Interviewer: The target is a bacteriophage protein, with this sequence: MQTETFSEYRSCAIRTVVTTEEDGRYTAAAIVADRDGETRTLGVEGNFAESDEARDRAMELAIAWIQQRSIVSERCVRHA

The starting binder is an antibody Fv, numbered sequentially along each chain: VH: QITLKESGPTLVKPTQTLTLTCTVSGFSLSSRLVHWIRQPPGKALEWLGVILQLGITYYNAAFMSRLTITKDNSKNQVVLTMNNMDPVDTATYYCARPGDEDDKRFYWGQGTLVTVSS VL: DIQMTQSPSSLSASVGDRVTITCKASQDISDYLAWYQQKPGKAPKLLIYDASSLATGVPDRFSGSGYGTDFTFTISSLQPEDIATYFCQQNYSIRLTFGQGTKLEIK

The two are predicted to dock like this:
């Protein structure tokens, strides 16, 4: 089962996806929109006992990835 | 003013553990990532790893068996620990962070040379 | 990991010459590539980001181009103060990687 959360950071859309595994643990990924209409999937290594923890780690990775690129770019500016 | 400054021993012996501290100012470690990068004399830069704002770390696979990055947000410190030092690990070690929307530069520390020699 | 292959490893040119350095990525990195200048004993200085954008305060004789895997850095008219090592860096991944560098000297 998957649960999705939608957020935004510095005008970049972030979608977090938390998957409930067969053993009841959780894995997560973040999907970040690029200004060219492409998306990038950022997988979080490991698994977690709680869904909220998995989501927060995906959000952390997405924000860090955007920060790494944000020095100069309007890369994730929304379409008008 | 955003600054990063590396400190620690300048000389270690082979097999010893290196501990370097990156002290930051002008931003919060709770909201920004920090990389560790090194450069052996006359050679290319090598990325060692990164610690993210809430503590997730990523390491260069070549170093991950002996490398640990930790931080203390309240002390504004990011700490690199590298076990089993060898003379080939002689390098200038930098901490660095990407720039912000308000600032169009990448912030590097001044670097610290660590020599590994018996 | 994303490997950055830079060429040439060294280059000697005269003042006023056009200088070209290339970087090739082992996979598509879009335009997530930066070019740096490094002088001996100094931390690297950003010149070009996002493959082609000039960093603040950098002279416009420096330029970059490319997308995907093949990237080019150009100095349109070499000046004496441009003696340095130049290298590319990808930031497509949180795991940064760097080209091996090009040492530029004046003839």
């Amino acid at each position: 089962m998957q649960t999705e959360t939608f957020s935004e950071y510095r005008s970049c859309a972030i979608r977090t996806v938390v998957t409930t595994e067969e053993d009841g643990r959780y894995t997560a990924a973040a999907i970040v929109a690029d200004r060219d209409g492409e998306t990038r999937t950022l997988g979080v290594e490991g698994n977690f006992a709680e869904s909220d923890e998995a989501r927060d780690r995906a959000m952390e990775l997405a924000i860090a990835w955007i920060q790494q690129r944000s020095i100069v770019s309007e890369r994730c500016v929304r379409h008008a | 003013q955003i600054t990063l400054k590396e400190s620690g021993p300048t000389l270690v012996k082979p097999t010893q553990t290196l501990t370097l501290t990156c002290t930051v100012s002008g931003f919060s470690l709770s909201s920004r990532l920090v990389h560790w990068i090194r450069q052996p004399p006359g050679k290319a830069l090598e990325w060692l790893g990164v610690i993210l704002q809430l503590g997730i770390t990523y390491y260069n696979a070549a170093f991950m068996s002996r490398l640990t990055i930790t931080k203390d947000n309240s002390k504004n410190q990011v700490v690199l620990t590298m076990n089993n030092m060898d003379p080939v690990d002689t390098a200038t070690y930098y901490c660095a962070r990407p720039g912000d929307e308000d600032d169009k530069r990448f912030y590097w520390g001044q670097g610290t040379l660590v020599t590994v020699s018996s | 990991d994303i490997q950055m292959t830079q060429s040439p490893s060294s280059l000697s040119a005269s003042v006023g010459d056009r200088v070209t350095i290339t970087c090739k990525a082992s996979q598509d990195i879009s335009d997530y590539l930066a070019w740096y200048q490094q002088k001996p004993g100094k931390a690297p200085k950003l010149l070009i980001y996002d493959a082609s954008s000039l960093a603040t305060g950098v002279p416009d004789r420096f330029s970059g181009s490319g997308y995907g895997t093949d990237f080019t850095f150009t100095i349109s008219s070499l000046q004496p103060e441009d003696i340095a090592t130049y290298f590319c860096q990808q930031n497509y991944s949180i795991r940064l990687t760097f080209g091996q560098g090009t040492k530029l000297e004046i003839k």

Designer: All structures and binding changes here are computed predictions, not laboratory measurements.

Interviewer: Heavy-chain Lys104, in CDR-H3, only grazes the target's Ile71. What happens to binding with Lys104Phe?

Designer: Predicted binding improves, and the replacement is carried forward. The ring rests against the target's Ser70 and Val72, and probably suits this partly hydrophobic loop better than a flexible, charged lysine. Heavy-chain Leu33 also gains a backbone hydrogen bond to the target's Gln67.

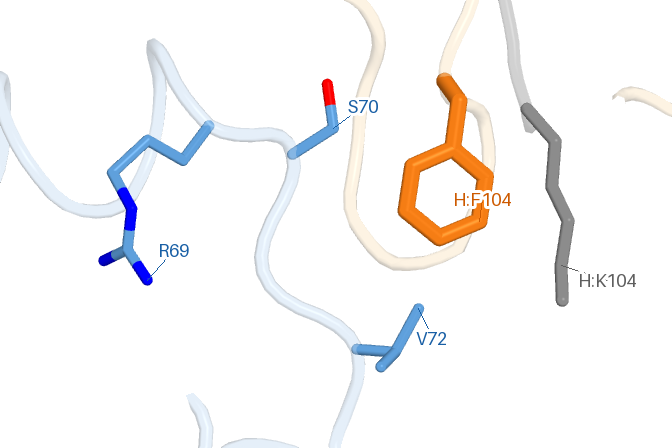
Heavy-chain Lys104Phe, with the old binder laid onto the new pose, the old side chain gray, the new one orange and the target's Arg69, Ser70 and Val72 blue. Throughout, dashed lines are the polar contacts of just the one model drawn; the text follows the consensus of the predictions, so the two can differ.

Interviewer: In the same loop, heavy-chain Asp100 brushes the target's Arg10 and Ser70. Does Asp100Leu raise, lower or preserve binding?

Designer: It lowers predicted binding sharply. Leucine keeps only the faint contact with Ser70. Heavy-chain Glu101 gains a salt bridge to the target's Arg10, but heavy-chain Leu33 loses its new hydrogen bond. A hydrophobic side chain may be poorly suited to this polar spot, where it finds little to bury itself against.

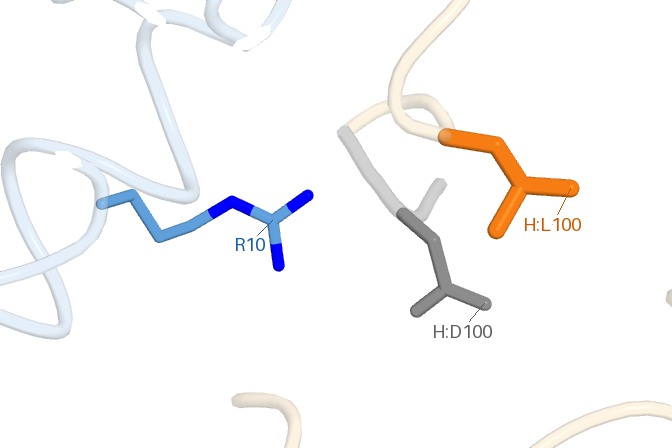
Heavy-chain Asp100Leu, with the target's Arg10.

Interviewer: Heavy-chain Leu54, in CDR-H2, lies against the target's Glu60 and hydrogen-bonds to it through the backbone. Which way does Leu54Gly shift affinity?

Designer: Neither way; predicted affinity is about the same, so leucine stays. Glycine gives up the packing but keeps the hydrogen bond, and heavy-chain Ile56 adds a backbone bond to the same glutamate. The backbone seems to matter more than the side chain here.

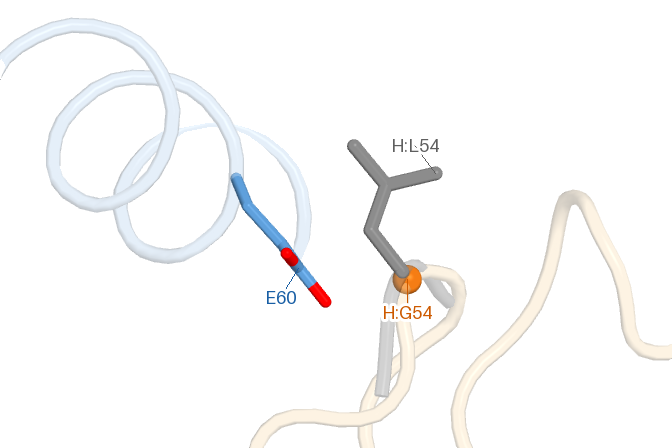
Heavy-chain Leu54Gly, with the target's Glu60.

Interviewer: Heavy-chain Pro98, in CDR-H3, sits against the target's Gln67 and Gln68. Does Pro98Asn match, exceed or fall short of the best design so far?

Designer: It falls far short in predicted binding. Asparagine keeps both contacts and even hydrogen-bonds to the backbone of Gln67. However, heavy-chain Leu33 and Gln53 lose their hydrogen bonds to the target, and the light-chain salt bridges rearrange. Proline's rigid ring may hold a loop shape on which the wider interface depends.

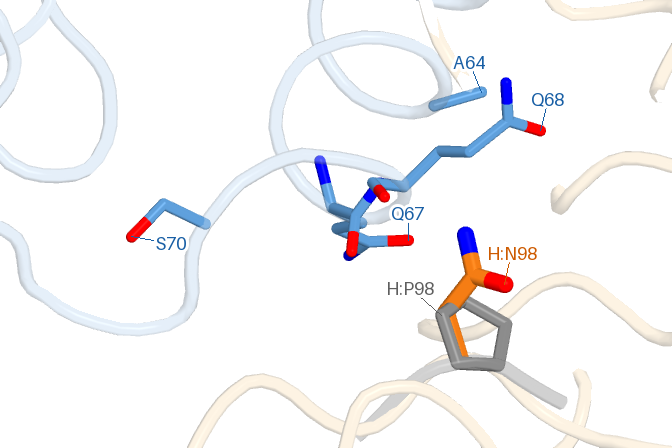
Heavy-chain Pro98Asn, with the target's Ala64, Gln67, Gln68 and Ser70.

Interviewer: Light-chain Asn91, in CDR-L3, leans on the target's Arg69. How do you rate Asn91Asp?

Designer: Harmful, according to the prediction. Aspartate keeps the contact and forms a salt bridge with Arg69, but heavy-chain Leu33 loses its hydrogen bond and light-chain Ile94 no longer rests on the target's Gln68. Moving a charge out of water is costly, and the salt bridge may not repay that cost.

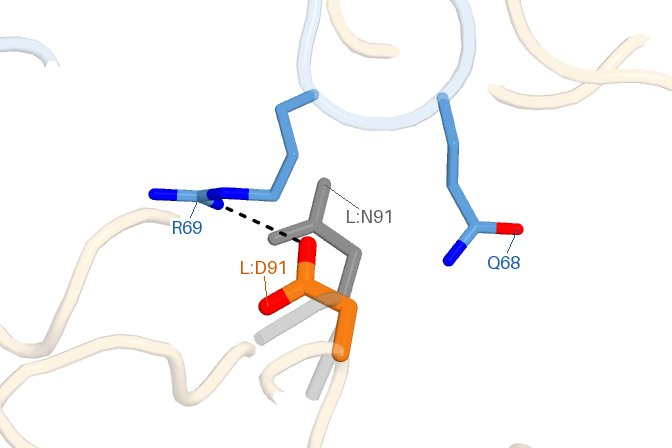
Light-chain Asn91Asp, with the target's Gln68 and Arg69.

Interviewer: Back to heavy-chain Asp100 and its light touch on the target's Arg10 and Ser70. True or false: Asp100Gln would outperform the best design so far.

Designer: False, it is predicted to underperform. Like leucine, glutamine brushes only Ser70, and heavy-chain Leu33 loses its hydrogen bond. Staying polar appears to soften the damage, but both replacements remove a negative charge near the target's Arg10. That charge, or aspartate's influence on loop shape, may be what counts.

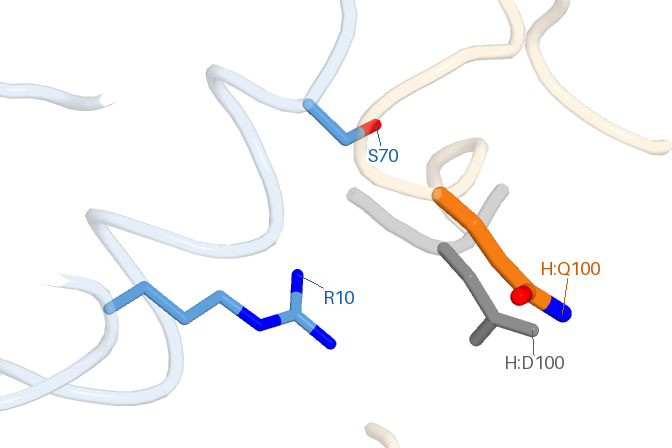
Heavy-chain Asp100Gln, with the target's Arg10 and Ser70.

Interviewer: Next door, heavy-chain Glu101 lies against the target's Arg10. What happens with Glu101Tyr?

Designer: Binding is expected to deteriorate. Tyrosine merely skims the target's Arg10, Ser70, Ile71 and Glu74, while heavy-chain Phe104 loses its packing against that serine. The bulky ring may disturb its neighbours without finding a snug place itself.

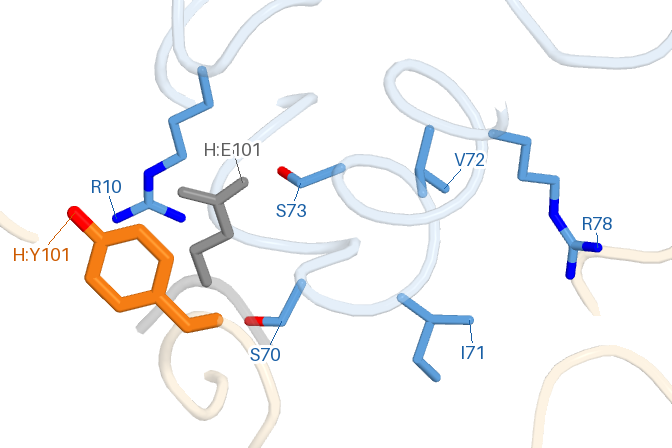
Heavy-chain Glu101Tyr, with the target's Arg10, Ser70, Ile71, Val72, Ser73 and Arg78.

Interviewer: Heavy-chain Phe106, also in CDR-H3, just reaches the target's Gln68. Does Phe106Gln raise, lower or preserve binding?

Designer: It lowers it in the model. Glutamine makes no consistent contact with the target, and heavy-chain Phe104 comes away from the target's Val72. Phe106 probably supports the loop from within the antibody, a job for which an aromatic ring is well suited.

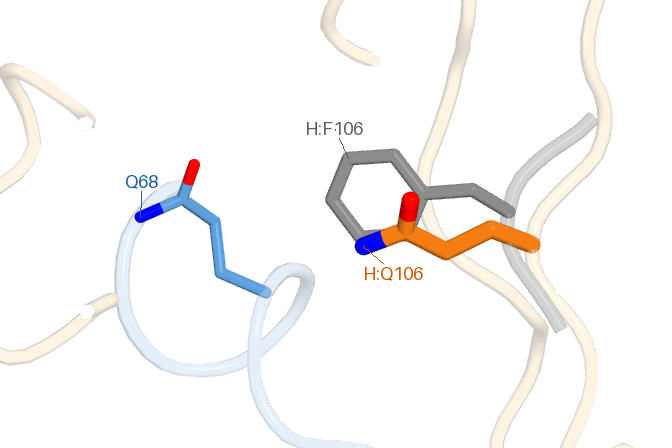
Heavy-chain Phe106Gln, with the target's Gln68.

Interviewer: Heavy-chain Ile56, in CDR-H2, rests against Arg57 and Glu60 on a target helix. Which way does Ile56Ser shift affinity?

Designer: Upward; predicted affinity rises, and this design, which also carries heavy-chain Phe104, becomes the best design so far. Serine hydrogen-bonds to both target residues, and its backbone bonds to Glu60 too. A small hydroxyl side chain probably suits this charged pair better than a hydrocarbon. The gain comes even though heavy-chain Leu33 loses its hydrogen bond and Phe104 its packing against the target's Val72.

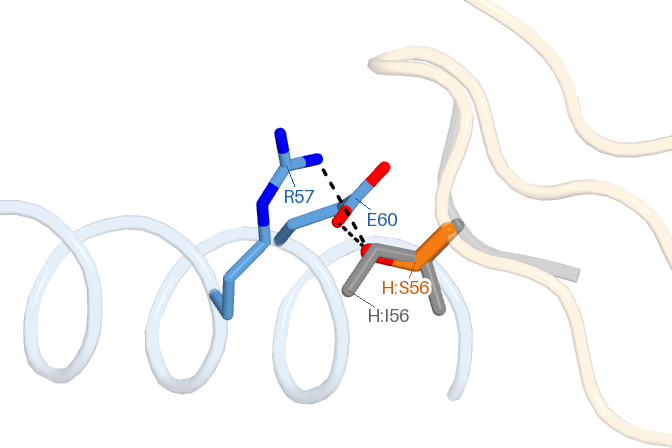
Heavy-chain Ile56Ser, with the target's Arg57 and Glu60.

Interviewer: Heavy-chain Leu54 now makes backbone hydrogen bonds to the target's Arg57 and Glu60, and still lies against the glutamate. How do you rate Leu54Arg?

Designer: Neutral for predicted binding, so it is not kept. Arginine makes the same contacts and forms no salt bridge with Glu60. Placing an opposite charge nearby does not guarantee that the two will pair.

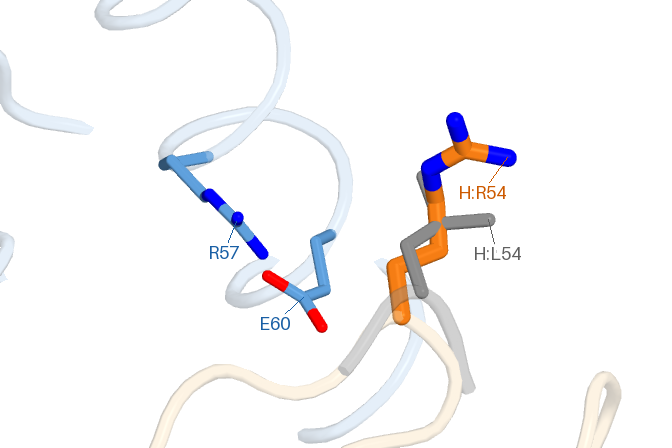
Heavy-chain Leu54Arg, with the target's Arg57 and Glu60.

Interviewer: Heavy-chain Ser56 hydrogen-bonds to the target's Arg57 and Glu60. Does Ser56Gln match, exceed or fall short of the best design so far?

Designer: Its computed binding falls short. Glutamine still bonds to Glu60, but now lies along Arg57 and bonds to that residue's backbone. The longer, more flexible side chain may fit less neatly and cost more to hold in place.

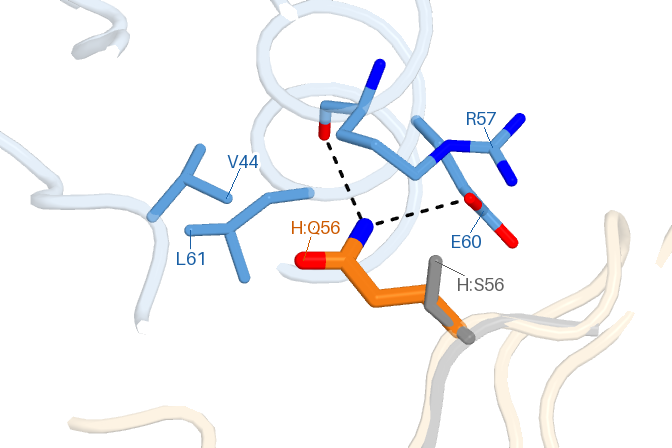
Heavy-chain Ser56Gln, with the target's Val44, Arg57, Glu60 and Leu61.

Interviewer: Heavy-chain Glu101 still rests on the target's Arg10. True or false: Glu101His would outperform the best design so far.

Designer: False, the two are predicted to tie, and glutamate stays. Histidine has no lasting target contact, though light-chain Tyr32 gains contact with the target's Arg35 and light-chain Asn91 a backbone hydrogen bond to its Arg69. The Arg10 contact thus looks dispensable, so tyrosine's problem may have been its size.

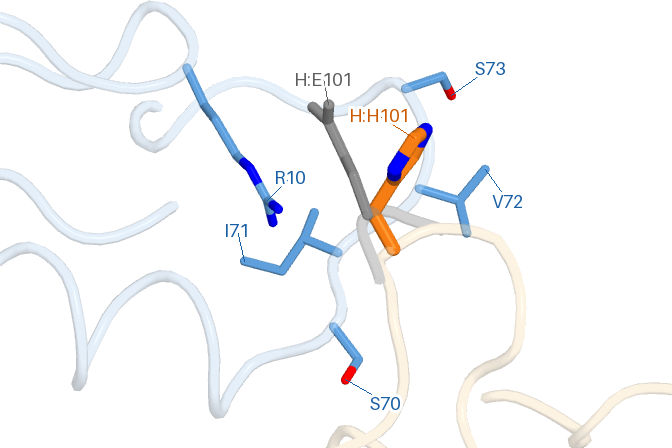
Heavy-chain Glu101His, with the target's Arg10, Ser70, Ile71, Val72 and Ser73.

Interviewer: Take heavy-chain Leu54 again, with its backbone bonds to the target's Arg57 and Glu60 and its packing against the latter. What happens with Leu54Phe?

Designer: Predicted binding stays level, and leucine remains. Phenylalanine reproduces those contacts. Glycine, arginine and phenylalanine all do about as well as leucine, which fits a position that works through its backbone.

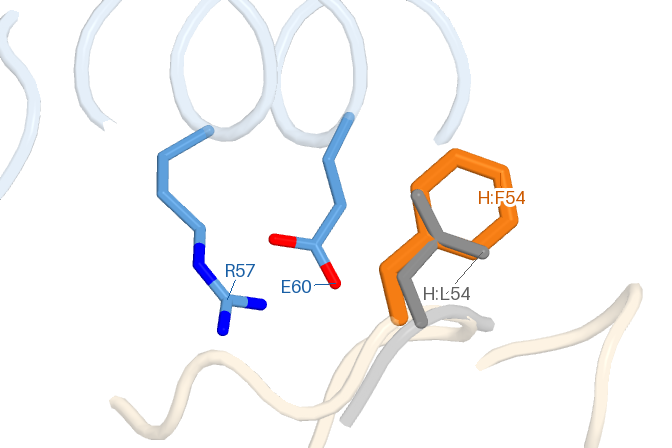
Heavy-chain Leu54Phe, with the target's Arg57 and Glu60.

Interviewer: Light-chain Leu96, in CDR-L3, makes glancing contact with the target's Gln68. Does Leu96Thr raise, lower or preserve binding?

Designer: It preserves modelled binding and is not carried forward. Threonine touches Gln68 just as lightly, so neither side chain seems to contribute much directly.

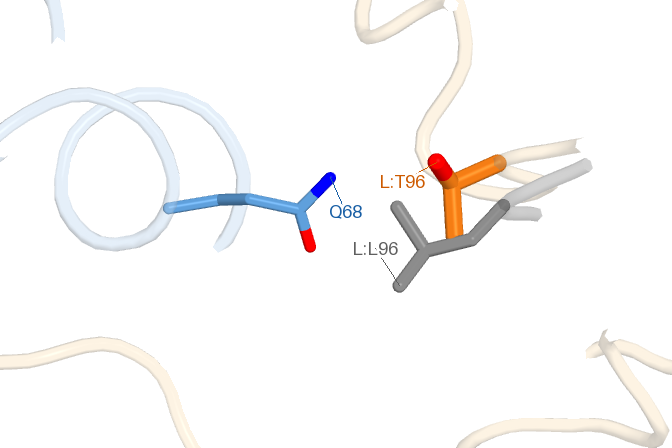
Light-chain Leu96Thr, with the target's Gln68.

Interviewer: Light-chain Tyr32, in CDR-L1, sits against the target's Trp65 and Arg69. Which way does Tyr32Ile shift affinity?

Designer: Neither way, by the prediction, so tyrosine stays. Isoleucine keeps the contact with Arg69 and loses Trp65, while light-chain Asn91 gains packing and hydrogen bonds with the target's Gln68. The loss and the gains may offset each other.

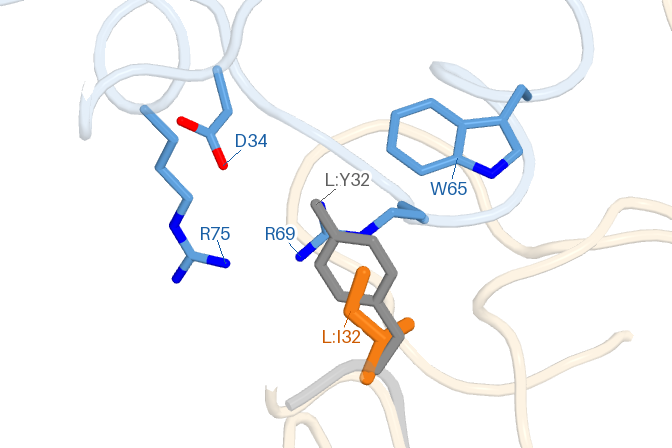
Light-chain Tyr32Ile, with the target's Asp34, Trp65, Arg69 and Arg75.

Interviewer: Return to heavy-chain Ser56 and its hydrogen bonds to the target's Arg57 and Glu60. Does Ser56Asn match, exceed or fall short of the best design so far?

Designer: It is predicted to fall short. Asparagine leans on Arg57 and keeps the backbone bond to Glu60, but the side-chain hydrogen bonds are gone. Polarity alone seems insufficient; serine probably has the reach and geometry to engage both partners.

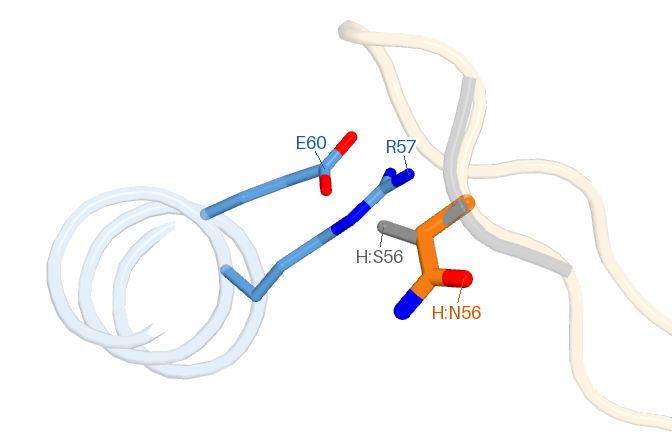
Heavy-chain Ser56Asn, with the target's Arg57 and Glu60.

Interviewer: Which design is best overall?

Designer: The one carrying heavy-chain Lys104Phe and Ile56Ser. Its predicted binding is far better than the starting design's, and its interface is modelled with confidence. Its sequence is: VH: QITLKESGPTLVKPTQTLTLTCTVSGFSLSSRLVHWIRQPPGKALEWLGVILQLGSTYYNAAFMSRLTITKDNSKNQVVLTMNNMDPVDTATYYCARPGDEDDFRFYWGQGTLVTVSS VL: DIQMTQSPSSLSASVGDRVTITCKASQDISDYLAWYQQKPGKAPKLLIYDASSLATGVPDRFSGSGYGTDFTFTISSLQPEDIATYFCQQNYSIRLTFGQGTKLEIK

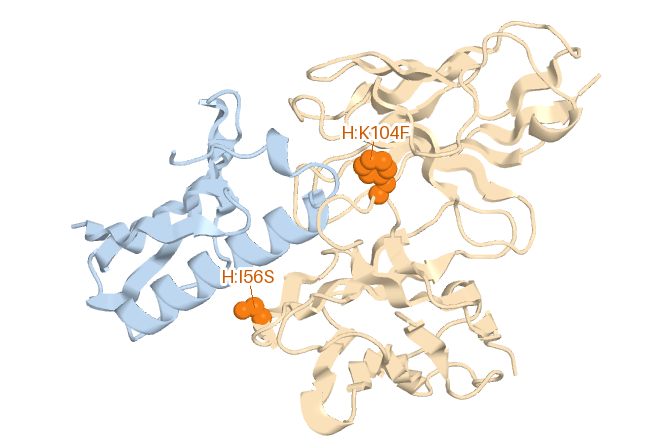
The whole final complex, with the target pale blue, the binder pale orange and the side chains from heavy-chain Lys104Phe and Ile56Ser as orange spheres.

Interviewer: What does this target want from a binder?

Designer: The predictions favor a grip along the target's helix from Arg57 to Arg69. Its Arg57 and Glu60 take hydrogen bonds from the CDR-H2 backbone and from a small hydroxyl side chain at heavy-chain 56. Its hydrophobic Leu61 and Ala64 are covered by heavy-chain Leu33, Leu52 and Tyr58 and light-chain Ile94, while its Gln67 and Gln68 take hydrogen bonds from heavy-chain Ser31 and His35 and light-chain Ser93. Off the helix, light-chain Tyr92 meets the target's Arg40, and light-chain Arg95 pairs with its Glu45. Most of these positions are never varied, so their importance is inferred from contacts alone.

In the heavy-chain CDR-H3, the predictions favor phenylalanine at 104, against the target's loop around Ile71, along with the rigid Pro98, acidic Asp100 and aromatic Phe106, though the last two hardly reach the target. Heavy-chain 54 and light-chain 32 and 96 tolerate the replacements tried. The predictions disfavor side chains larger than serine at heavy-chain 56, tyrosine at heavy-chain 101, and aspartate at light-chain 91, even with the salt bridge it brings.